An aspartate on a strand of the target is the most distinctive residue of this site: the starting nanobody reaches it from both CDR1 and CDR2, with backbone and side chains alike. The target is TsaE, a tRNA threonylcarbamoyladenosine biosynthesis protein from Robiginitomaculaceae. Every complex here is a prediction, and every effect on binding is computed from it rather than measured.

Target sequence: MQIVQLTTENDTLDLGSKLIKVLTKGDVLAITGDLGAGKTTLARGIIQAELGDIEVPSPTYTLVQIYDIKNFELWHCDMYRLENPKDAYELGLFDAFEDAICVIEWPEKLGSLLPKKIYKIDLKFNGNGRTAYLEGFKKDI

Starting nanobody: DVQLVESGGGLVQPGGSLRLSCAASESNFRFLPMAWYRQGPGEQRELVAVIRSSGSTRYADSVKGRFTISRDNAKNMVYLLMSNLRPEDTAVYYCNRYLGLPWGQGTQVTVSS

Modelled complex:
């Protein structure tokens, strides 16, 4: 398990830019943490590293926002409003687990539908900053 | 923030053609896969075609070979060229980001002899 200190919002964005370099099609990144812990900022860092300075809001109401990157898709998911885990089947999320990079906020809402082999990042408040706890990566990020 | 305006529907005879247009006000348009959906009378909304930002396309089996989806990233436009139309193609056609919300008003296509 790697521990990363995130003193500023830019540190969270920079972590995202490093993460995308080790993620590829078929990878699932599960981001946990309380409201306001920086989950969307981390996802923004990942997406902006590929696509530039674009708007990346959390897809709270749509549950999913799909981006075209290079040769495959990136699925930015926010499961906070997911009422029934079975609704994830109707979104096509299981196919995305195999064919895309999935960046999932509030992954606990998926329960047992979440794949067993995933990358995990837990974001905790630490004063005015955050601490990220990374699991499932082969090397330190 | 995102508004989707479909147009180009109408009444057409079987075997005819129509070109649907979709104007999107999405600032990220050129990075997003876009889609056409349709909903026939008493039916559920179904996916018709998807076009990726690269131009790669995917079609429902029922329209493959007859419909062509295209996009213009400079104008934020998505198009659906429908050829050899059949009565079962009668539906309200909706444009959206693939798996996106909200839905626009759609444009009615009626194929009737």
């Amino acid at each position: 398990m790697q521990i990363v200190q995130l003193t500023t919002e830019n540190d969270t964005l920079d972590l995202g830019s490093k993460l995308i370099k080790v993620l590829t099609k078929g990878d699932v990144l599960a981001i946990t943490g309380d409201l306001g812990a920086g989950k969307t900022t981390l996802a923004r860092g990942i997406i902006q590293a590929e696509l530039g300075d674009i708007e990346v809001p959390s897809p709270t109401y749509t549950l999913v926002q799909i981006y075209d990157i290079k040769n495959f898709e990136l699925w930015h998911c926010d499961m906070y409003r997911l009422e029934n885990p079975k609704d994830a089947y109707e979104l096509g999320l299981f196919d995305a687990f195999e064919d895309a990079i999935c960046v999932i906020e509030w992954p606990e809402k998926l329960g047992s539908l979440l794949p067993k082999k995933i990358y995990k990042i837990d974001l905790k408040f630490n004063g005015n900053g955050r601490t990220a706890y990374l699991e499932g990566f082969k090397k330190d990020i | 923030d995102v508004q989707l305006v479909e147009s180009g529907g109408g009444l057409v005879q079987p075997g005819g053609s129509l070109r649907l247009s979709c104007a999107a006000s999405e600032s990220n348009f050129r990075f997003l896969p876009m889609a056409w959906y349709r909903q026939g009378p008493g039916e559920q909304r179904e996916l018709v075609a998807v076009i990726r930002s690269s131009g790669s396309t995917r079609y429902a089996d029922s329209v493959k070979g007859r419909f062509t989806i295209s996009r213009d990233n400079a104008k934020n436009m998505v198009y659906l060229l429908m050829s050899n139309l059949r009565p079962e193609d009668t539906a309200v056609y909706y444009c959206n980001r693939y798996l996106g919300l909200p839905w626009g008003q759609g444009t009615q296509v009626t194929v009737s002899s």

Numbering is sequential along each chain. The aspartate is target D68, with strand residues Q65, I66, Y67 and E73 nearby. Target L51, in a helix, and I54, in a loop, offer a hydrophobic patch. The starting design is the current lead until a candidate outperforms it.

What does R52H do in the binder's CDR2? It is predicted to be harmful. R52 forms salt bridges with target D68 and E73, and lies against F72 while hydrogen bonding to its backbone. Histidine, shorter and mostly neutral, may not replace that network here, though the candidate has no reliable pose to inspect.

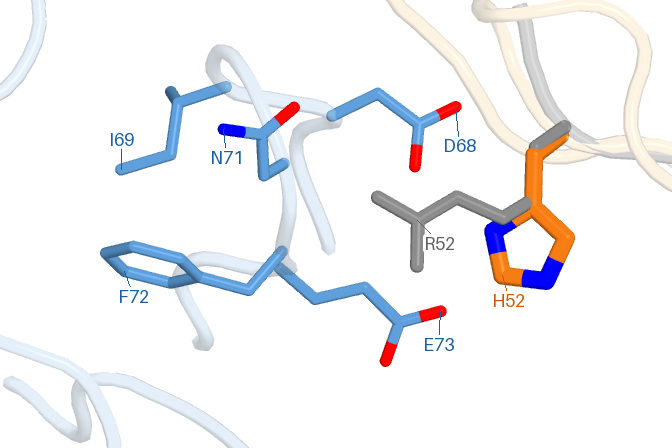
R52H laid onto the earlier pose, with the old side chain gray, the new one orange, and target residues including D68, F72 and E73 blue. Each close-up shows one of several predicted models, with close polar atoms joined by dashes; the text follows the consensus of the predictions, so the two can differ.

And L101G, in CDR3? It is predicted to be harmless, but brings no gain and is not kept. Leucine rests against target T62, which glycine only grazes, so that contact seems to contribute little.

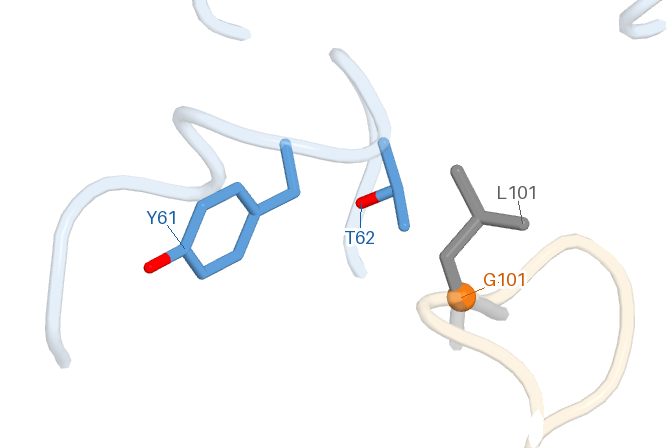
L101G beside target Y61 and T62.

What if S27F, N28H and F31N in CDR1 come with L99S in CDR3? The candidate underperforms in silico and cannot be placed with confidence. S27 has no steady partner, but N28 meets target I54 and E55, F31 covers L51 and I54, and L99 touches I66 and W75. Lost hydrophobic contact is a plausible cause, with no single swap isolated.

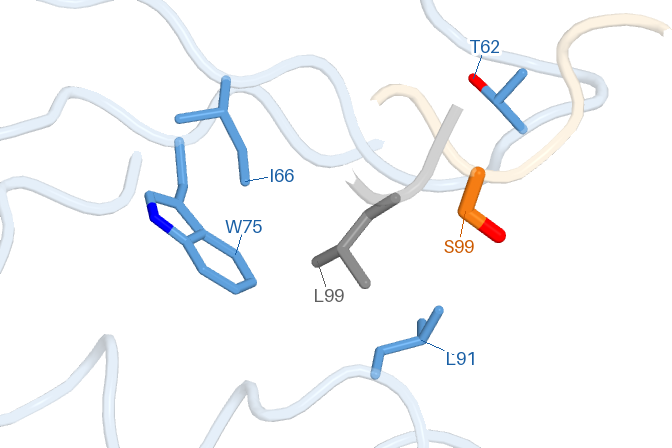
L99S laid onto the earlier pose, near target T62, I66 and W75.

How about F31Y in CDR1, with Y98K, L99G and L101G in CDR3? This is a predicted gain, and the candidate becomes the current lead. Y31 preserves the contacts with target L51 and I54 and the backbone hydrogen bond to D68. K98 lies along target I66, as tyrosine does, and adds a salt bridge to E73, while the glycines give up most of the leucines' contacts. Binder R52 loses its own bridge to E73 and gains a hydrogen bond to the backbone of target N71. The new charge pair may help, but the swaps share the credit.

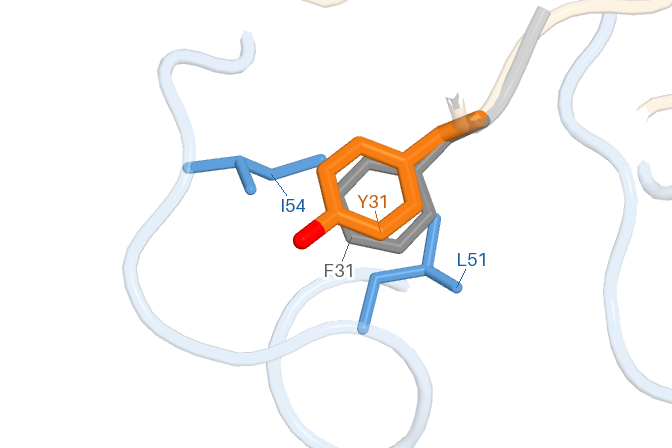
F31Y beside target L51 and I54.

What follows from G101E in CDR3? A large predicted loss. G101 only brushes target T62, and the glutamate candidate has no dependable pose. Since leucine and glycine are both tolerated here, negative charge near an acidic site may be the trouble.

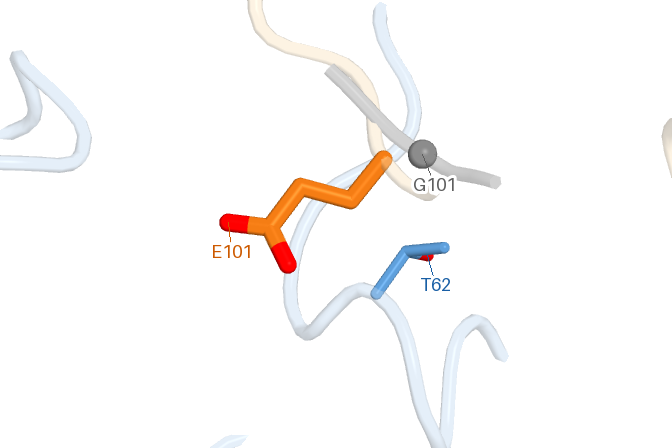
G101E beside target T62.

How does K98Y, restoring the starting residue, fare? It underperforms badly in silico, leaving the pose uncertain. Tyrosine cannot form lysine's salt bridge with target E73. The starting design manages with Y98, so the bridge may matter especially once the CDR3 leucines are gone.

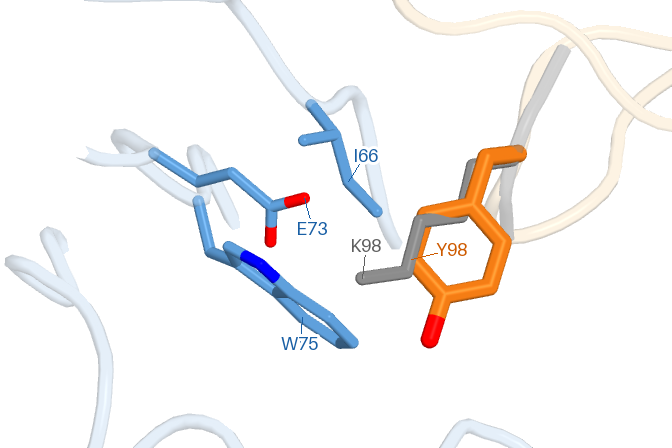
K98Y near target I66, E73 and W75.

What about N28D and Y31H in CDR1, with R97I and K98R in CDR3? The set is predicted to be very harmful, and no convincing complex emerges. Isoleucine cannot reproduce R97's hydrogen bond to target Q65, histidine offers L51 and I54 less hydrophobic surface, and D28 brings an acid toward target E55. Arginine keeps the charge at binder position 98 but changes its shape. Any of these could contribute.

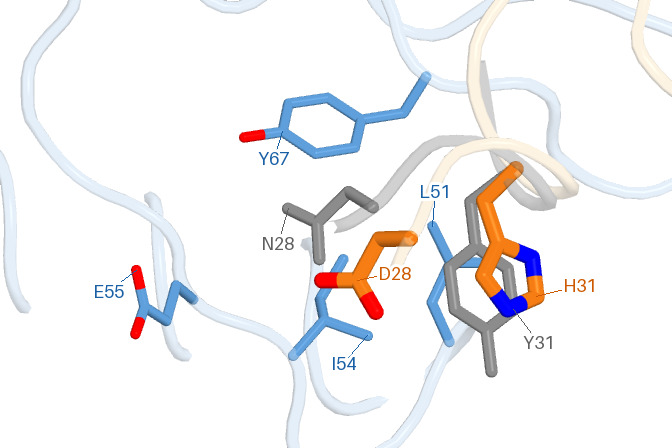
Y31H and N28D near target L51, I54, E55 and Y67.

What does P33Q bring to CDR1? A steep predicted loss, with no trustworthy placement. Proline fits against target I66, Y67 and D68 and restrains its own backbone. A longer, polar glutamine probably disturbs that fit or the loop's shape.

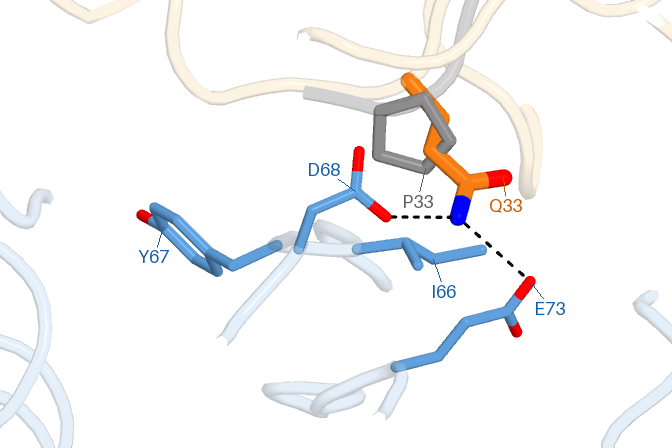
P33Q near target I66, Y67, D68 and E73.

Suppose Y31R, R52S, G99L and G101R arrive together, across all the CDRs? The candidate underperforms severely in silico, and its pose is unresolved. Serine cannot keep R52's salt bridge to target D68, and R31 puts charge at the L51 and I54 patch. The replaced glycines hardly touch the target, and the blame cannot be divided.

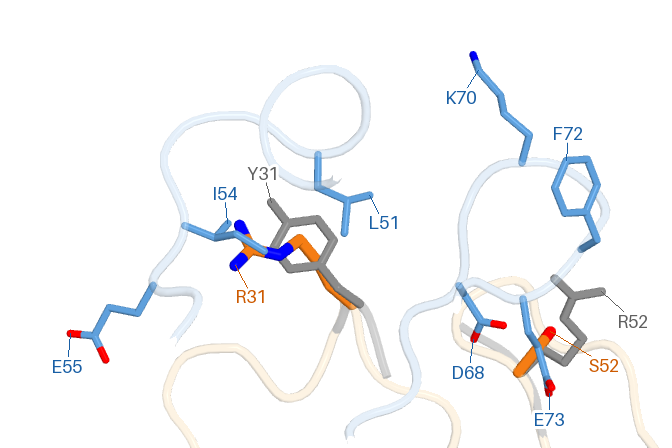
R52S and Y31R laid onto the earlier pose, near target L51, I54, D68 and E73.

What happens with Y31M alone? It is predicted to be harmful. Methionine retains the contact with target L51 and the backbone hydrogen bond to D68, but loses I54. A broad aromatic ring apparently spans this patch better than a flexible chain.

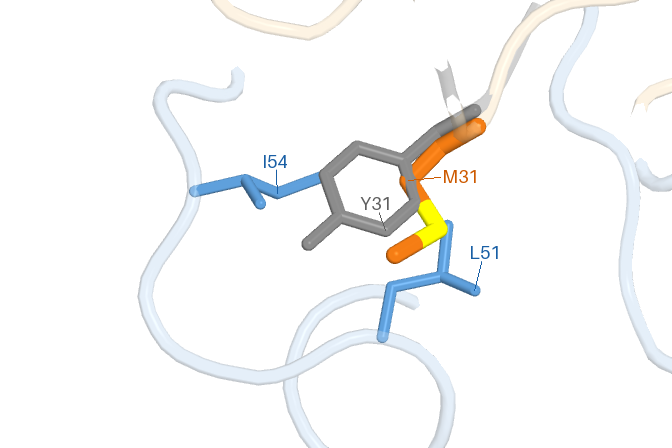
Y31M beside target L51 and I54.

What does R52H do on the current lead? This time it outperforms in silico and is carried forward. Arginine's salt bridge to target D68 and hydrogen bonds to the N71 and F72 backbone give way to a histidine that hydrogen bonds to D68 and nestles against D68 and E73. Why the reversal? Perhaps, with binder K98 now pairing with E73, arginine's charge is dispensable and a compact ring fits better. A swap's value depends on the rest of the design.

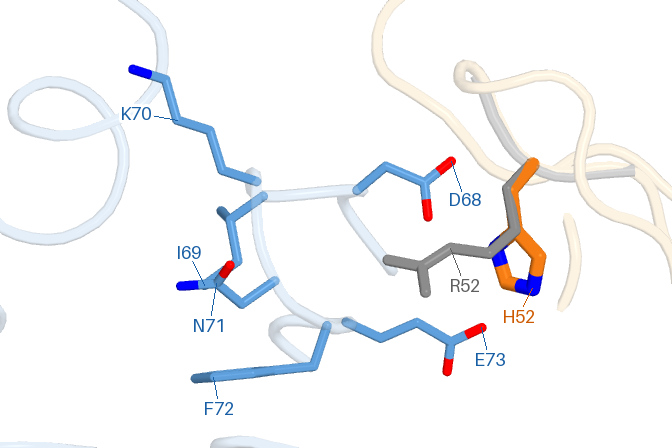
R52H near target D68, N71, F72 and E73.

How do Y31G and P33V in CDR1, S53R in CDR2 and R97L in CDR3 fare together? They give a large predicted loss and no credible pose. The ring over target L51 and I54 disappears, as do the proline against the strand and the side chains that hydrogen bond to D68 and Q65. Their separate costs are unknown.

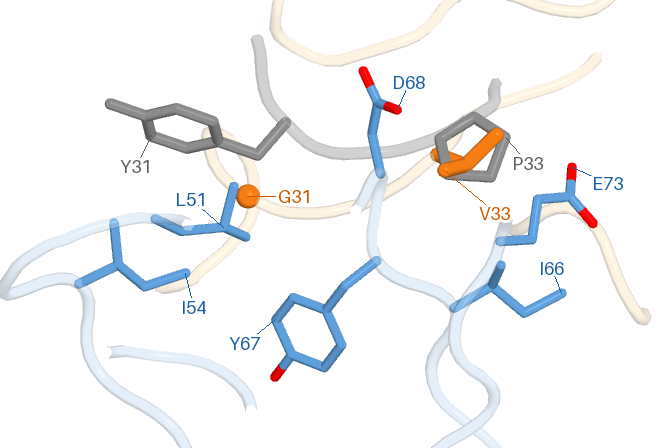
P33V and Y31G near target L51, I54, I66, Y67 and D68.

And S53D by itself, in CDR2? It is predicted to be very harmful. Serine hydrogen bonds to target D68 through both backbone and side chain. Aspartate would set one carboxylate against another, so repulsion is likely, although no reliable pose confirms it.

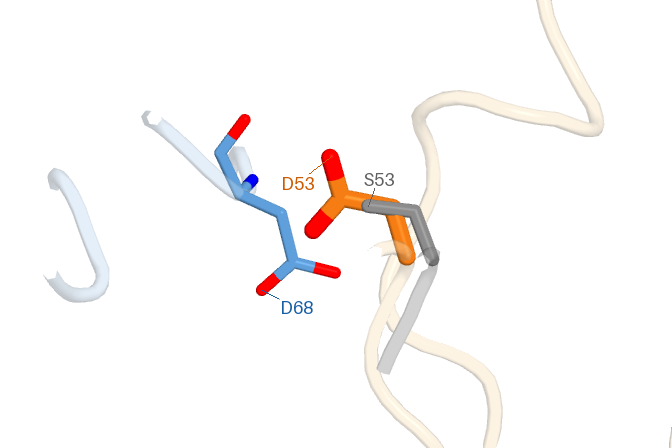
S53D laid onto the earlier pose, beside target D68.

What about S54D, one position along? It is predicted to be helpful and joins the current lead. Neither serine nor aspartate makes steady contact with the target here, so the contacts do not explain the gain.

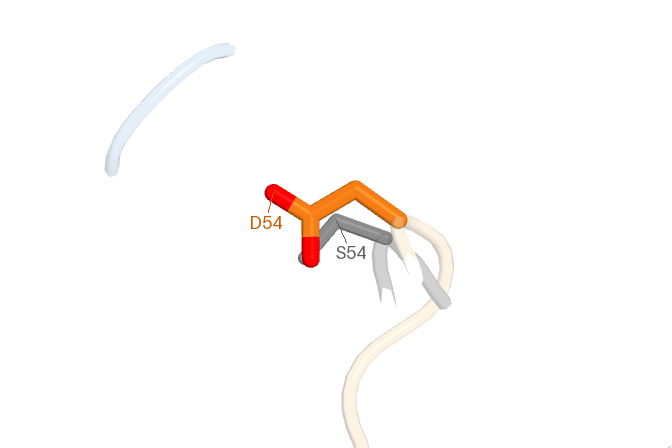
S54D, with no target residue close enough to be drawn.

What does S27R do in CDR1? The predicted effect is neutral, and the swap is not kept. Serine scarcely reaches target E55, whereas arginine lies against it and forms a salt bridge. An added charge pair need not improve a design, perhaps because ordering a long side chain has its own cost.

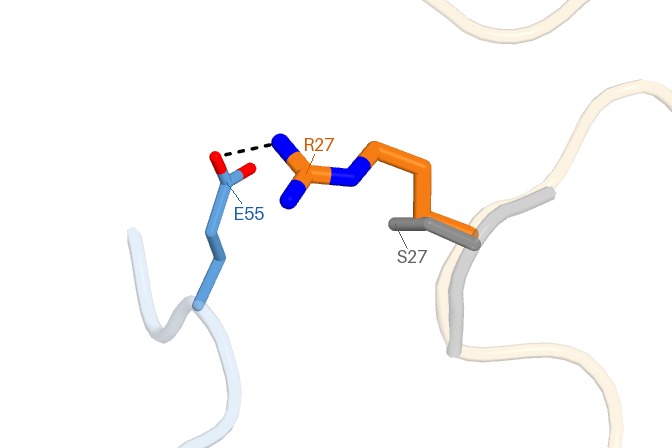
S27R beside target E55.

How does H52I fare in CDR2? It underperforms by a wide margin in silico, without a settled pose. Isoleucine cannot supply histidine's hydrogen bond to target D68, and a branched hydrocarbon probably suits D68 and E73 poorly.

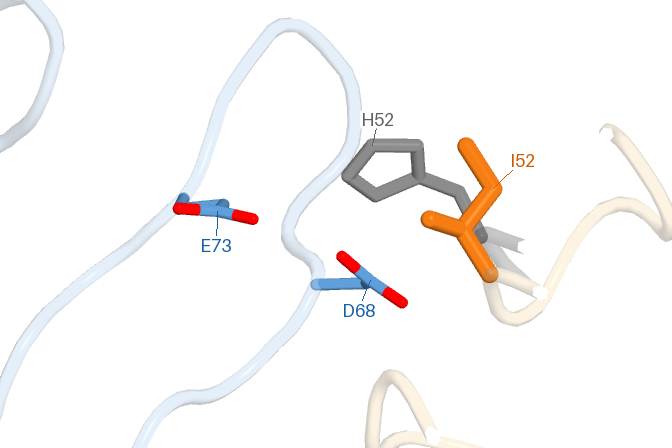
H52I beside target D68 and E73.

What comes of Y31D in CDR1? A heavy predicted loss, with the placement in doubt. A short, charged side chain replaces the ring covering target L51 and I54, presumably a poor match for those hydrophobic residues.

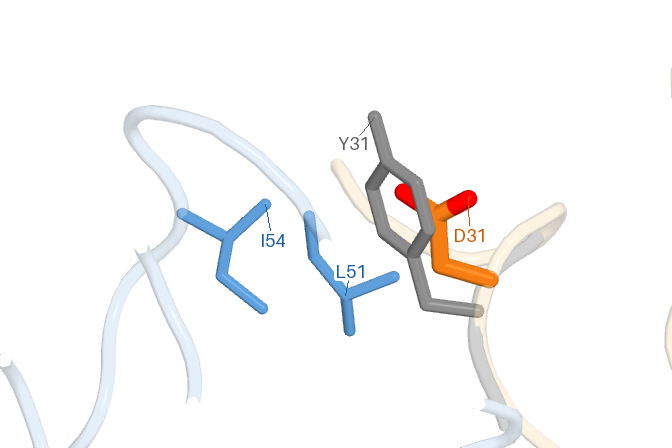
Y31D beside target L51 and I54.

And N28G, in the same loop? It is predicted to be very harmful. Asparagine leans on target I54 and hydrogen bonds to the backbone of E55, while glycine holds no steady contact. Added flexibility may compound the loss.

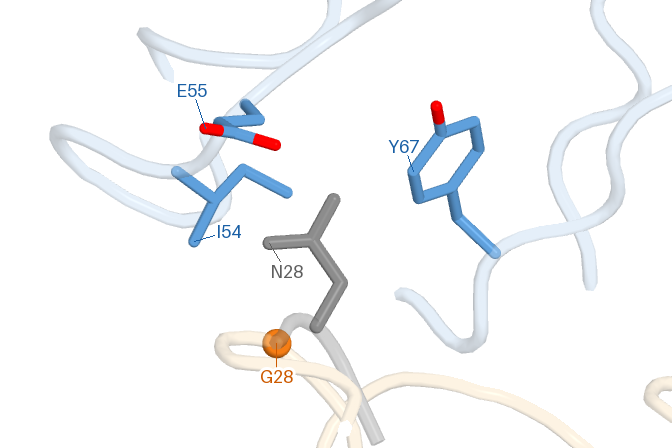
N28G near target I54, E55 and Y67.

The best design overall carries F31Y, R52H, S54D, Y98K, L99G and L101G. It far outperforms the start in silico, and its predicted interface is moderately confident.

Final nanobody: DVQLVESGGGLVQPGGSLRLSCAASESNFRYLPMAWYRQGPGEQRELVAVIHSDGSTRYADSVKGRFTISRDNAKNMVYLLMSNLRPEDTAVYYCNRKGGGPWGQGTQVTVSS

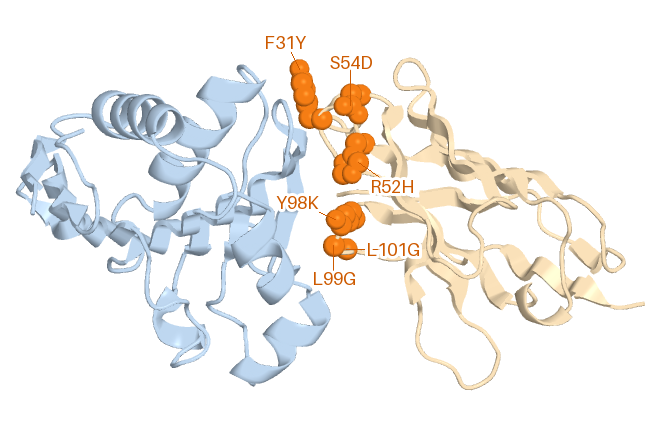
The final complex, with the target pale blue, the binder pale orange and side chains that differ from the start as orange spheres.

So what does this target want? In CDR1, the predictions favor an aromatic residue at 31 spanning target L51 and I54, asparagine at 28 reaching the E55 backbone, and proline at 33 against the strand, with binder L32 alongside on target Q65 and Y67. Around target D68 they favor hydrogen bond donors: serine at binder position 53, and histidine at 52 in the design that carries K98. In CDR3 they favor that lysine, paired with target E73, and retain R97 on target Q65, though R97 is never swapped alone. Binder positions 99 and 101 can be glycine, and aspartate at 54 is favored for reasons unseen. The predictions argue against acids at binder positions 31, 53 and 101, isoleucine at 52, glutamine at 33 and glycine at 28.